# Fitting a nanobody to the MgtE N-terminal domain

A phenylalanine sits at the very end of the target chain, offering its aromatic ring to an approaching binder. It belongs to the magnesium transporter MgtE N-terminal domain-containing protein of Vibrio parahaemolyticus, and the binder here is a 126-residue nanobody.

Target sequence: MMIDSSQLQINRKVPHLLAEIIKAIESTEDLSFLKDYQEAQIANILESVNIAYRKRVIEAVPPEKYWTVLNLLRYDTAKHIHQSLNKELQHERLAYITDSELIIFADFLPTEFVDEYLIDQSEESVAHIQQALSYEITKWGDMPSRIF

Starting nanobody: QVQLVESGGGSVQAGGSLRLSCAASGNIKGIALYGWFRQAPGKEREGVAALLRVDGNTYYADSVKGRFTVSLDNAKNTVYLQMNSLKPEDTALYYCAALRLYRLLRGGGAEDFDYWGQGTQVTVSA

The two are predicted to dock like this:
């Protein structure tokens, strides 16, 4: 056990964590030790590892840390990693999504999930989420050509 | 489940005005866009006007711009289409429709509207 009062020494430890992950994967060992690392450390690893290792790494990330880790990745990397999970694992992680993460990642969420999410929200939250998502869509979209 | 009920159709002489209403009920939290469409006999259905629910922004087909106005009464969840300076070529069955937010997120357009009213007839005589 190590107590580290400097909680943000993430980059200094990335080479060690990468070596541990590669060793564990090549030795067919589990990656449960990832639960002891900060989300930023895990995100740096996911950007650094061979694509073949990303699935093993992300599956070992605790579900409660999942969206925080994805939000630290490049968007295309986050999308590809999420889509690499089987549907059961995707569903489990959706239970931990926050309003802000839903807005960020809406493009690759399941078709009806956003509607179901809104049913359980307050009217104030619904208005905020809809405004944020509608603004992002209409800012780049040509609404007349889509409708007319 | 969302229900859309149109009213206000009828017959009018060219140059006249009509106001269509569309009452929305049910689980409307997921609706992002209301639209008005029309279909004349022997023609394809075409979009007429649309309104983004969250901020009230409106969009119009070129053929009706300046003559038609779409609006929303949030308190009544009722969408209106005010039609002025009507022409015989505006004769059609007019439909209210609603597009869910996730459809809009996926690039959805006219073909992806989830909910439709039964339509209300507008007839404009010369």
């Amino acid at each position: 056990m190590m107590i580290d009062s400097s909680q943000l020494q993430i980059n200094r430890k990335v080479p060690h964590l990468l070596a541990e992950i590669i060793k564990a994967i090549e030795s067919t060992e589990d990656l449960s030790f990832l639960k002891d690392y900060q989300e930023a450390q895990i995100a740096n690893i996911l950007e650094s590892v061979n694509i073949a290792y990303r699935k093993r790494v992300i599956e070992a990330v605790p579900p409660e840390k999942y969206w925080t880790v994805l939000n630290l990745l490049r968007y295309d990397t986050a999308k590809h990693i999420h889509q690499s999970l089987n549907k059961e694992l995707q569903h489990e992680r959706l239970a931990y999504i926050t309003d802000s993460e839903l807005i960020i990642f809406a493009d690759f969420l399941p078709t009806e999930f956003v509607d179901e999410y809104l049913i359980d929200q307050s009217e104030e939250s619904v208005a905020h989420i809809q405004q944020a998502l509608s603004y992002e869509i209409t800012k780049w979209g040509d609404m007349p050509s889509r409708i007319f | 489940q969302v229900q859309l009920v149109e009213s206000g159709g009828g017959s009018v002489q060219a140059g006249g005005s009509l106001r269509l209403s569309c009452a929305a009920s049910g689980n409307i939290k997921g609706i992002a866009l209301y639209g008005w469409f029309r279909q004349a006999p022997g023609k394809e259905r075409e979009g007429v006007a649309a309104l983004l629910r969250v901020d009230g922004n409106t969009y119009y087909a070129d053929s009706v711009k300046g003559r038609f106005t779409v609006s929303l009464d949030n308190a009544k969840n009722t969408v209106y289409l005010q039609m002025n300076s009507l022409k015989p070529e505006d004769t059609a069955l007019y439909y209210c429709a609603a597009l869910r937010l996730y459809r809009l997120l996926r690039g959805g357009g006219a073909e992806d509207f989830d909910y439709w009213g039964q339509g209300t007839q507008v007839t404009v005589s010369a």

All structures and outcomes are computed rather than measured, with each effect judged by comparing predicted interfaces. Every mutant is built on and compared with the baseline, the best design so far. Numbering is sequential along each chain and follows no antibody scheme.

## 1. G107→T

The CDR3 mutation G107→T is predicted to be deleterious. The glycine only grazes target R146, yet with threonine the model cannot place the nanobody reliably. The loop may need glycine's small size or backbone freedom here, and G107 stays.

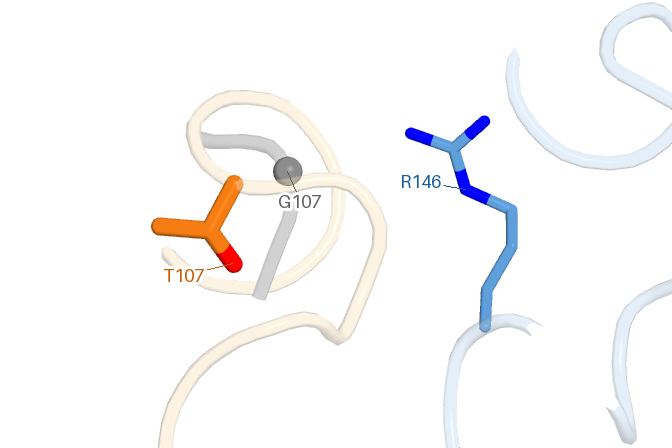
G107→T near target R146, with the old side chain in gray, the new one in orange and target residues in blue. Here and below, any dashes link polar atoms that lie close in one sampled model; the text follows the consensus of the predictions, so the two can differ.

## 2. Y59→D

Y59→D, in CDR2, comes out behind in the prediction. The tyrosine lies against target M143, P144 and the terminal F148, while the aspartate mutant has no dependable pose. A short, charged side chain is probably a poor substitute for a ring on this nonpolar patch, and the tyrosine is kept.

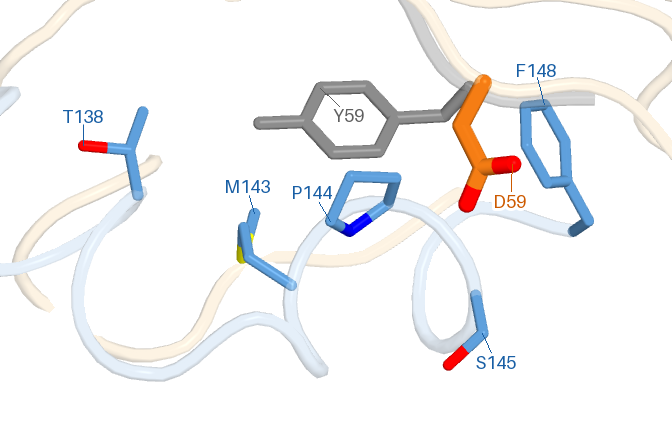
Y59→D with target M143, P144 and F148.

## 3. G109→S

With G109→S in CDR3, the nanobody is less likely to bind, by the model. The glycine brushes target R146 and I147, and serine leaves the docking uncertain. As at binder position 107, a side chain may crowd the loop or alter its turn, so the baseline is unchanged.

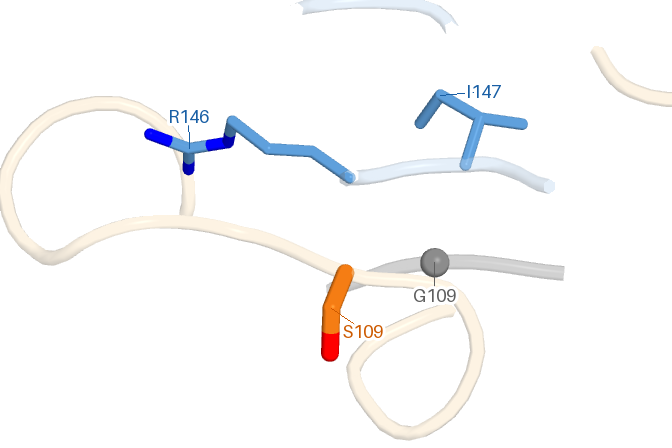
G109→S beside target R146 and I147.

## 4. A50→L

A50→L, in CDR2, is a predicted loss and is dropped. Alanine makes only marginal contact with target I147 and F148. Leucine would match their hydrophobic character, but no convincing complex emerges, perhaps because there is too little room for it.

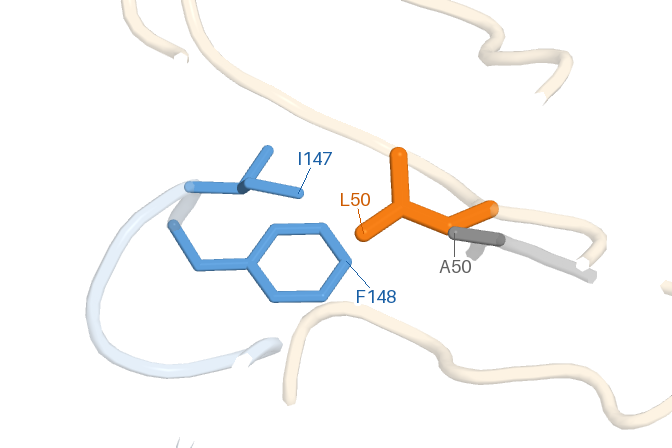
A50→L next to target I147 and F148.

## 5. Y102→L

The CDR3 mutation Y102→L is predicted to be beneficial and enters the baseline. Tyrosine rests on target T111 and E112, whereas leucine meets target A106, T111 and V114. A compact aliphatic side chain may fit better among these small, largely nonpolar groups.

Nearby, binder R106 gains hydrogen bonds to target T111 and the backbone of target A106, which may also help. Binder L105 loses its contact with target L133.

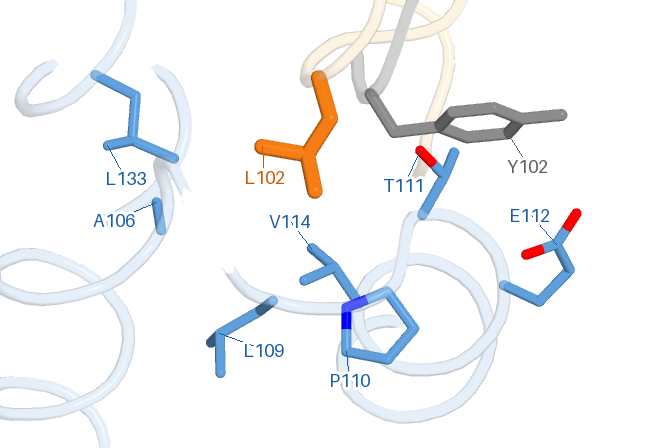
Y102→L among target A106, T111, E112 and V114.

## 6. V54→A

V54→A, in CDR2, brings a predicted gain and is carried forward. Both side chains sit against target Q130 and Q131, so the contacts do not explain the difference. Less hydrophobic bulk may simply suit these polar neighbors.

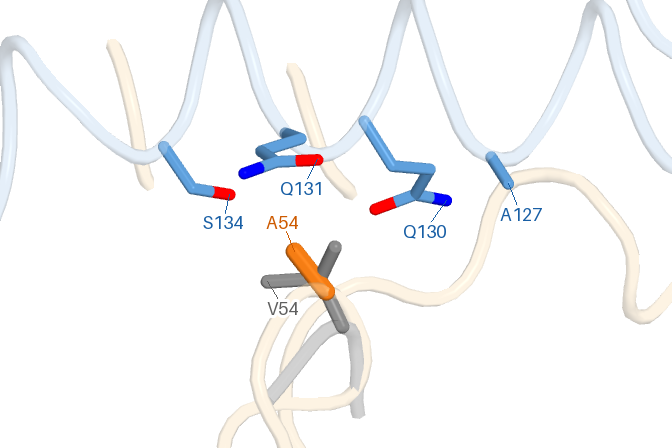
V54→A with target A127, Q130, Q131 and S134.

## 7. L101→I

L101→I, in CDR3, is predicted to be neutral. Isoleucine touches target Q130 and L133 just as leucine does, consistent with their equal size and similar chemistry. The baseline keeps leucine.

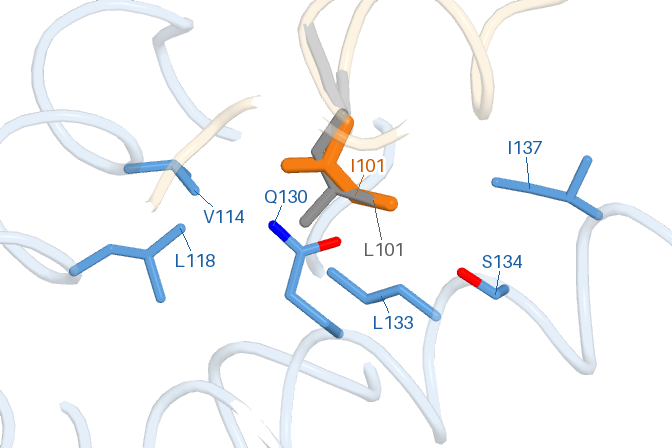
L101→I near target Q130, L133 and I137.

## 8. A32→G

The CDR1 mutation A32→G comes out level in the prediction and is not adopted. Either residue only skims target Q130, suggesting that the methyl group adds little to the interface. Binder A54 loses contact with target Q131 at no evident cost.

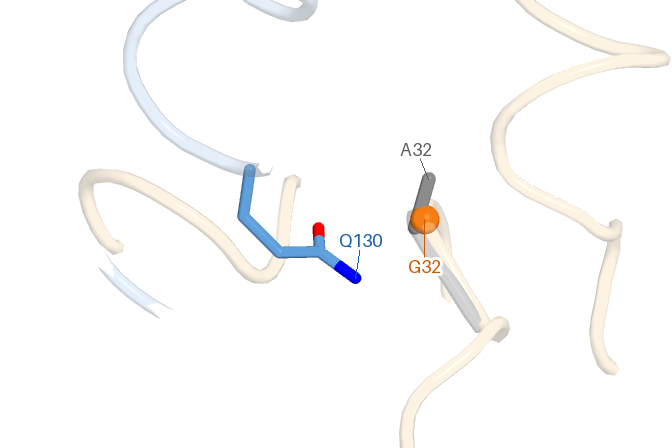
A32→G beside target Q130.

## 9. L105→P

L105→P, in CDR3, is predicted to be severely damaging, and leucine stays. Leucine leans on target I137, while proline scarcely reaches target R146. Binder L102 picks up target L133 but lets go of target T111, and binder L104 and K29 lose target I137 and I119, respectively.

Proline restricts the backbone as well as shortening the side chain. The spread of these changes suggests that it reshapes the loop and disturbs how the nanobody sits.

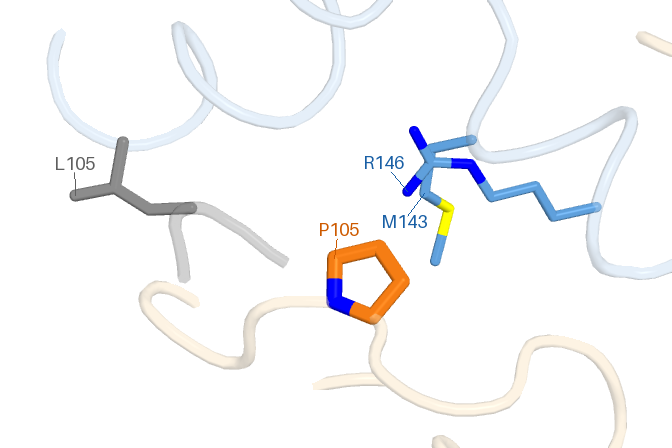
L105→P with target M143 and R146, the old binder laid onto the new pose.

## 10. L102→R

L102→R causes a large predicted loss and is discarded. In the baseline, this CDR3 leucine nestles against target T111 and V114; with arginine, the model finds no reliable arrangement. Burying a long, charged side chain on that mostly nonpolar surface is a likely problem.

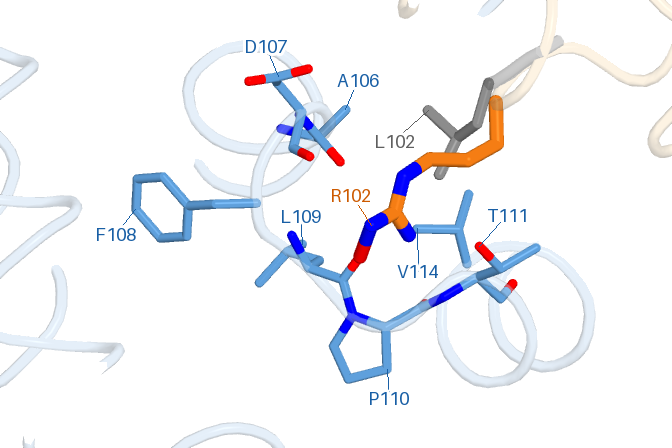
L102→R among target A106, T111 and V114.

## 11. A32→G, L101→I and L102→I

Together, A32→G, L101→I and L102→I come out ahead in the prediction, and all three join the baseline. In CDR1, G32 still only grazes target Q130. In CDR3, I101 keeps target Q130 and L133 and adds I137, while I102 touches target A106 as well as T111 and V114. Binder R106 also gains contact with target D107.

Isoleucine branches closer to the backbone than leucine, and the adjacent pair may fit this surface more snugly. The first two mutations are neutral singly, but L102→I is not tested alone, so the gain could come from it or from the combination.

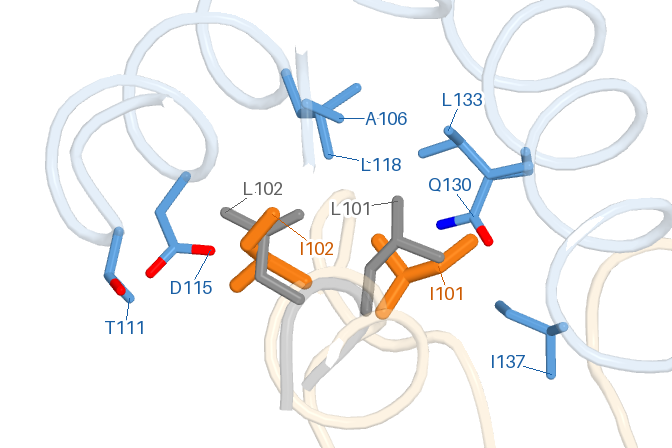
L102→I and L101→I with target A106, T111, Q130, L133 and I137.

## 12. L52→I

The model makes the CDR2 mutant L52→I less likely to bind, so leucine remains. Leucine lightly touches target S134 and T138, and isoleucine is similarly distant from target S134 and M143. Binder framework residue A61 loses its contact with target F148, which hints at an indirect cost of the altered branching.

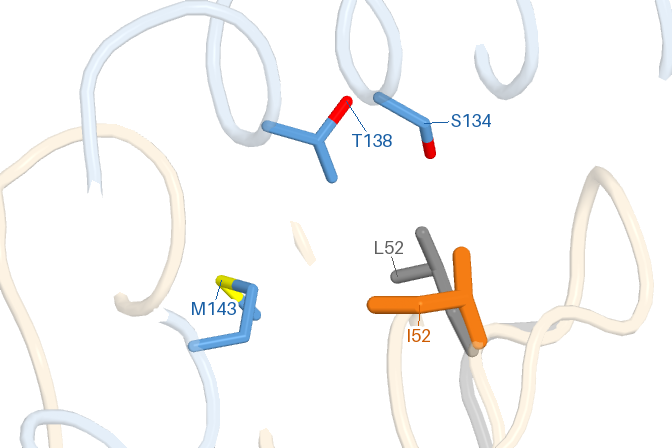
L52→I near target S134, T138 and M143.

## 13. I102→K, L104→Y and L105→H

The CDR3 combination of I102→K, L104→Y and L105→H falls far behind in the prediction and is set aside. In the baseline, I102 covers target A106, T111 and V114, and L105 meets target A106 and I137. Binder L104 contacts target I137 and M143 and makes a backbone hydrogen bond to target R146.

The mutant cannot be docked with confidence. Charged or more polar groups probably spoil this hydrophobic cluster, though no single mutation can be blamed.

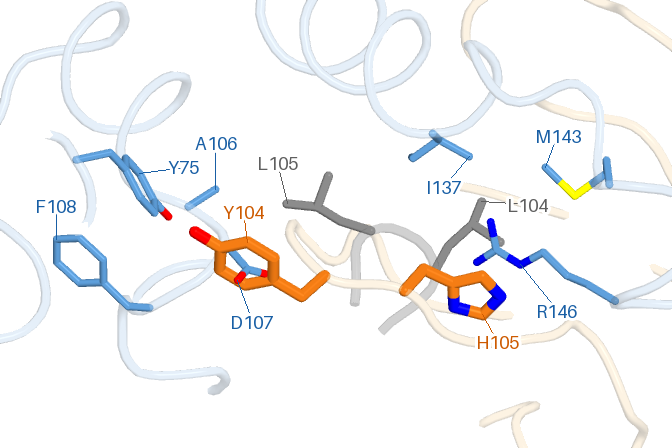
L105→H and L104→Y with target A106, I137, M143 and R146, the mutant laid onto the earlier design's pose.

## 14. I31→Y

I31→Y, in CDR1, is predicted to be strongly deleterious, and isoleucine is retained. The backbone hydrogen bond to target Q130 survives, but contacts shift at the target's tail. Binder Y59 and A61 lose target F148, which now meets binder A50 and A110, and binder F113 loses target I147. The bulky ring may alter the nanobody's seating enough to be felt across the interface.

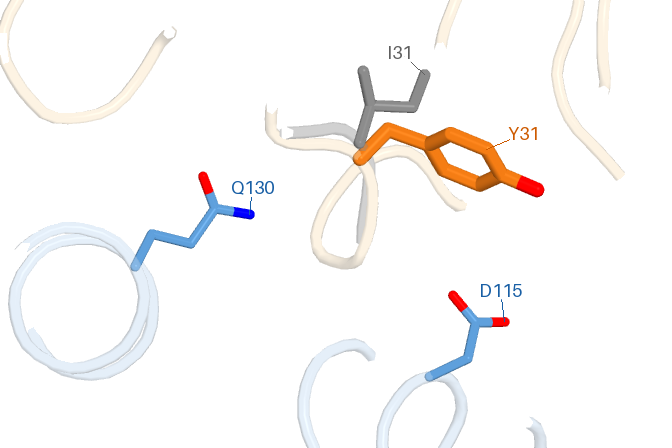
I31→Y beside target D115 and Q130.

## 15. G30→S

G30→S, also in CDR1, is predicted to be tolerated, with no clear change. Glycine makes faint contact with target L118 and Q130, whereas serine rests against target D115. Binder K29 loses a hydrogen bond to the backbone of target I119, possibly offsetting the new contact. The baseline keeps glycine.

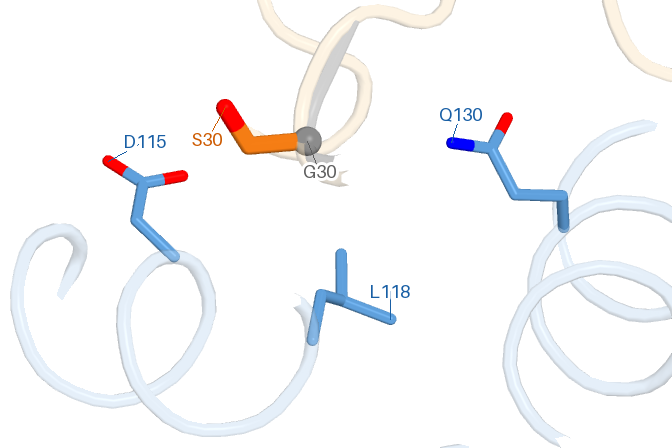
G30→S with target D115, L118 and Q130.

## 16. I101→R

With I101→R in CDR3, the nanobody is far less likely to bind, by the model. Isoleucine lies across target Q130, L133 and I137, and arginine yields no trustworthy pose. As at binder position 102, a large charged group seems ill suited to hydrophobic neighbors, and I101 stays.

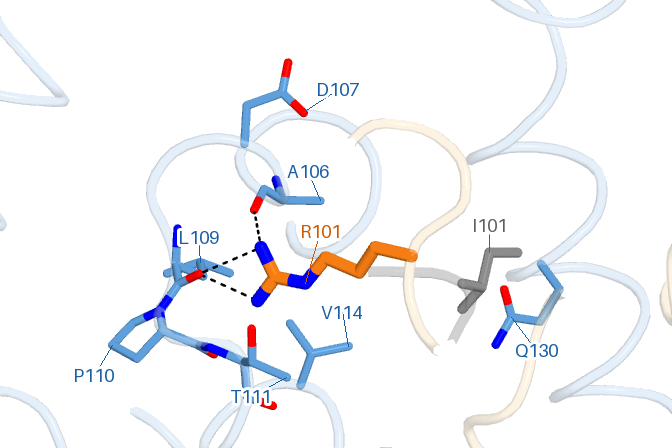
I101→R with target residues including D107, T111, V114 and Q130.

## 17. G30→D, L33→I and G107→P

Combining G30→D and L33→I in CDR1 with G107→P in CDR3 gives a large predicted loss, leaving the baseline in place. Beforehand, binder L33 rests on target I147, G30 skims target L118 and Q130, and G107 brushes target R146. Afterwards, the placement is too uncertain to read contacts from.

Losing G107 is a plausible cause, given the earlier threonine result, and aspartate could be repelled by target D115. This mutant cannot separate those effects from that of L33→I.

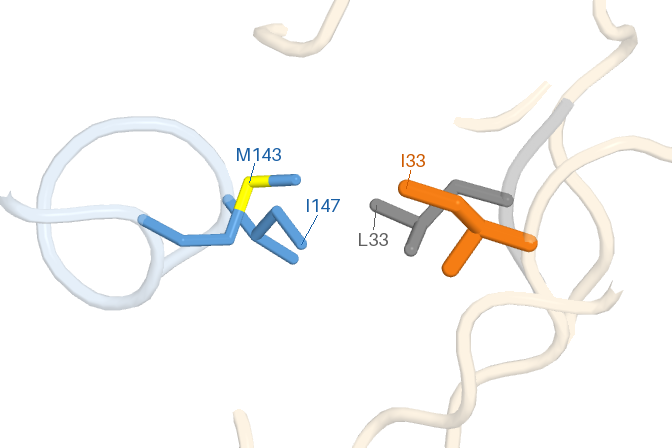
L33→I near target M143 and I147.

## What this target wants

The best design is mutant 11, which comes out far ahead of the start in the prediction and has a confidently modelled interface. Relative to the starting nanobody, it carries A32→G, V54→A, L101→I and Y102→I.

Final nanobody: QVQLVESGGGSVQAGGSLRLSCAASGNIKGIGLYGWFRQAPGKEREGVAALLRADGNTYYADSVKGRFTVSLDNAKNTVYLQMNSLKPEDTALYYCAALRIIRLLRGGGAEDFDYWGQGTQVTVSA

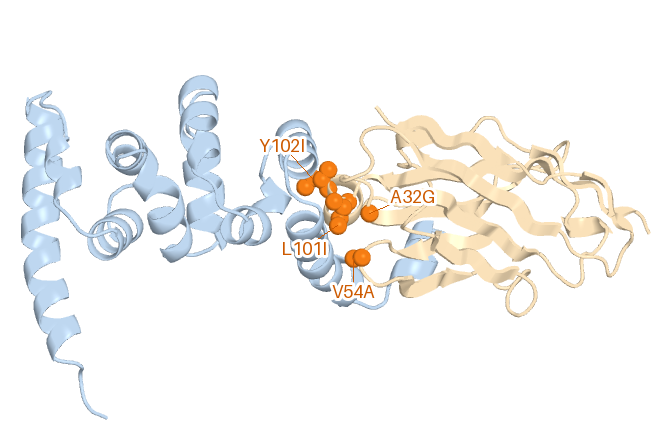
The whole final complex, with the target in pale blue, the binder in pale orange and side chains that differ from the start as orange spheres.

The predictions favor an aliphatic core in CDR3. Binder I101, I102, L104 and L105 together cover target A106, T111, V114, L133, I137 and M143. Leucine or isoleucine suits binder positions 101 and 102, with isoleucine at both in the best design. At binder position 54, alanine is preferred to valine.

Polar contacts surround that core, although their importance is not tested directly. Binder R100 forms a salt bridge with target D115, and binder K29 and R106 hydrogen-bond to the target's backbone. The nanobody's own backbone engages target Q130 and R146. At the tail, binder L33 and F113 meet target I147, while binder A61 and the Y59 ring hold target F148.

The model favors keeping that ring, along with binder G107 and G109, a small residue at 50 and leucine at 52. It disfavors arginine at binder positions 101 and 102, proline at 105, aspartate at 59 and tyrosine at 31. Even residues that hardly touch the target deserve care, since several of them are predicted to be costly to replace.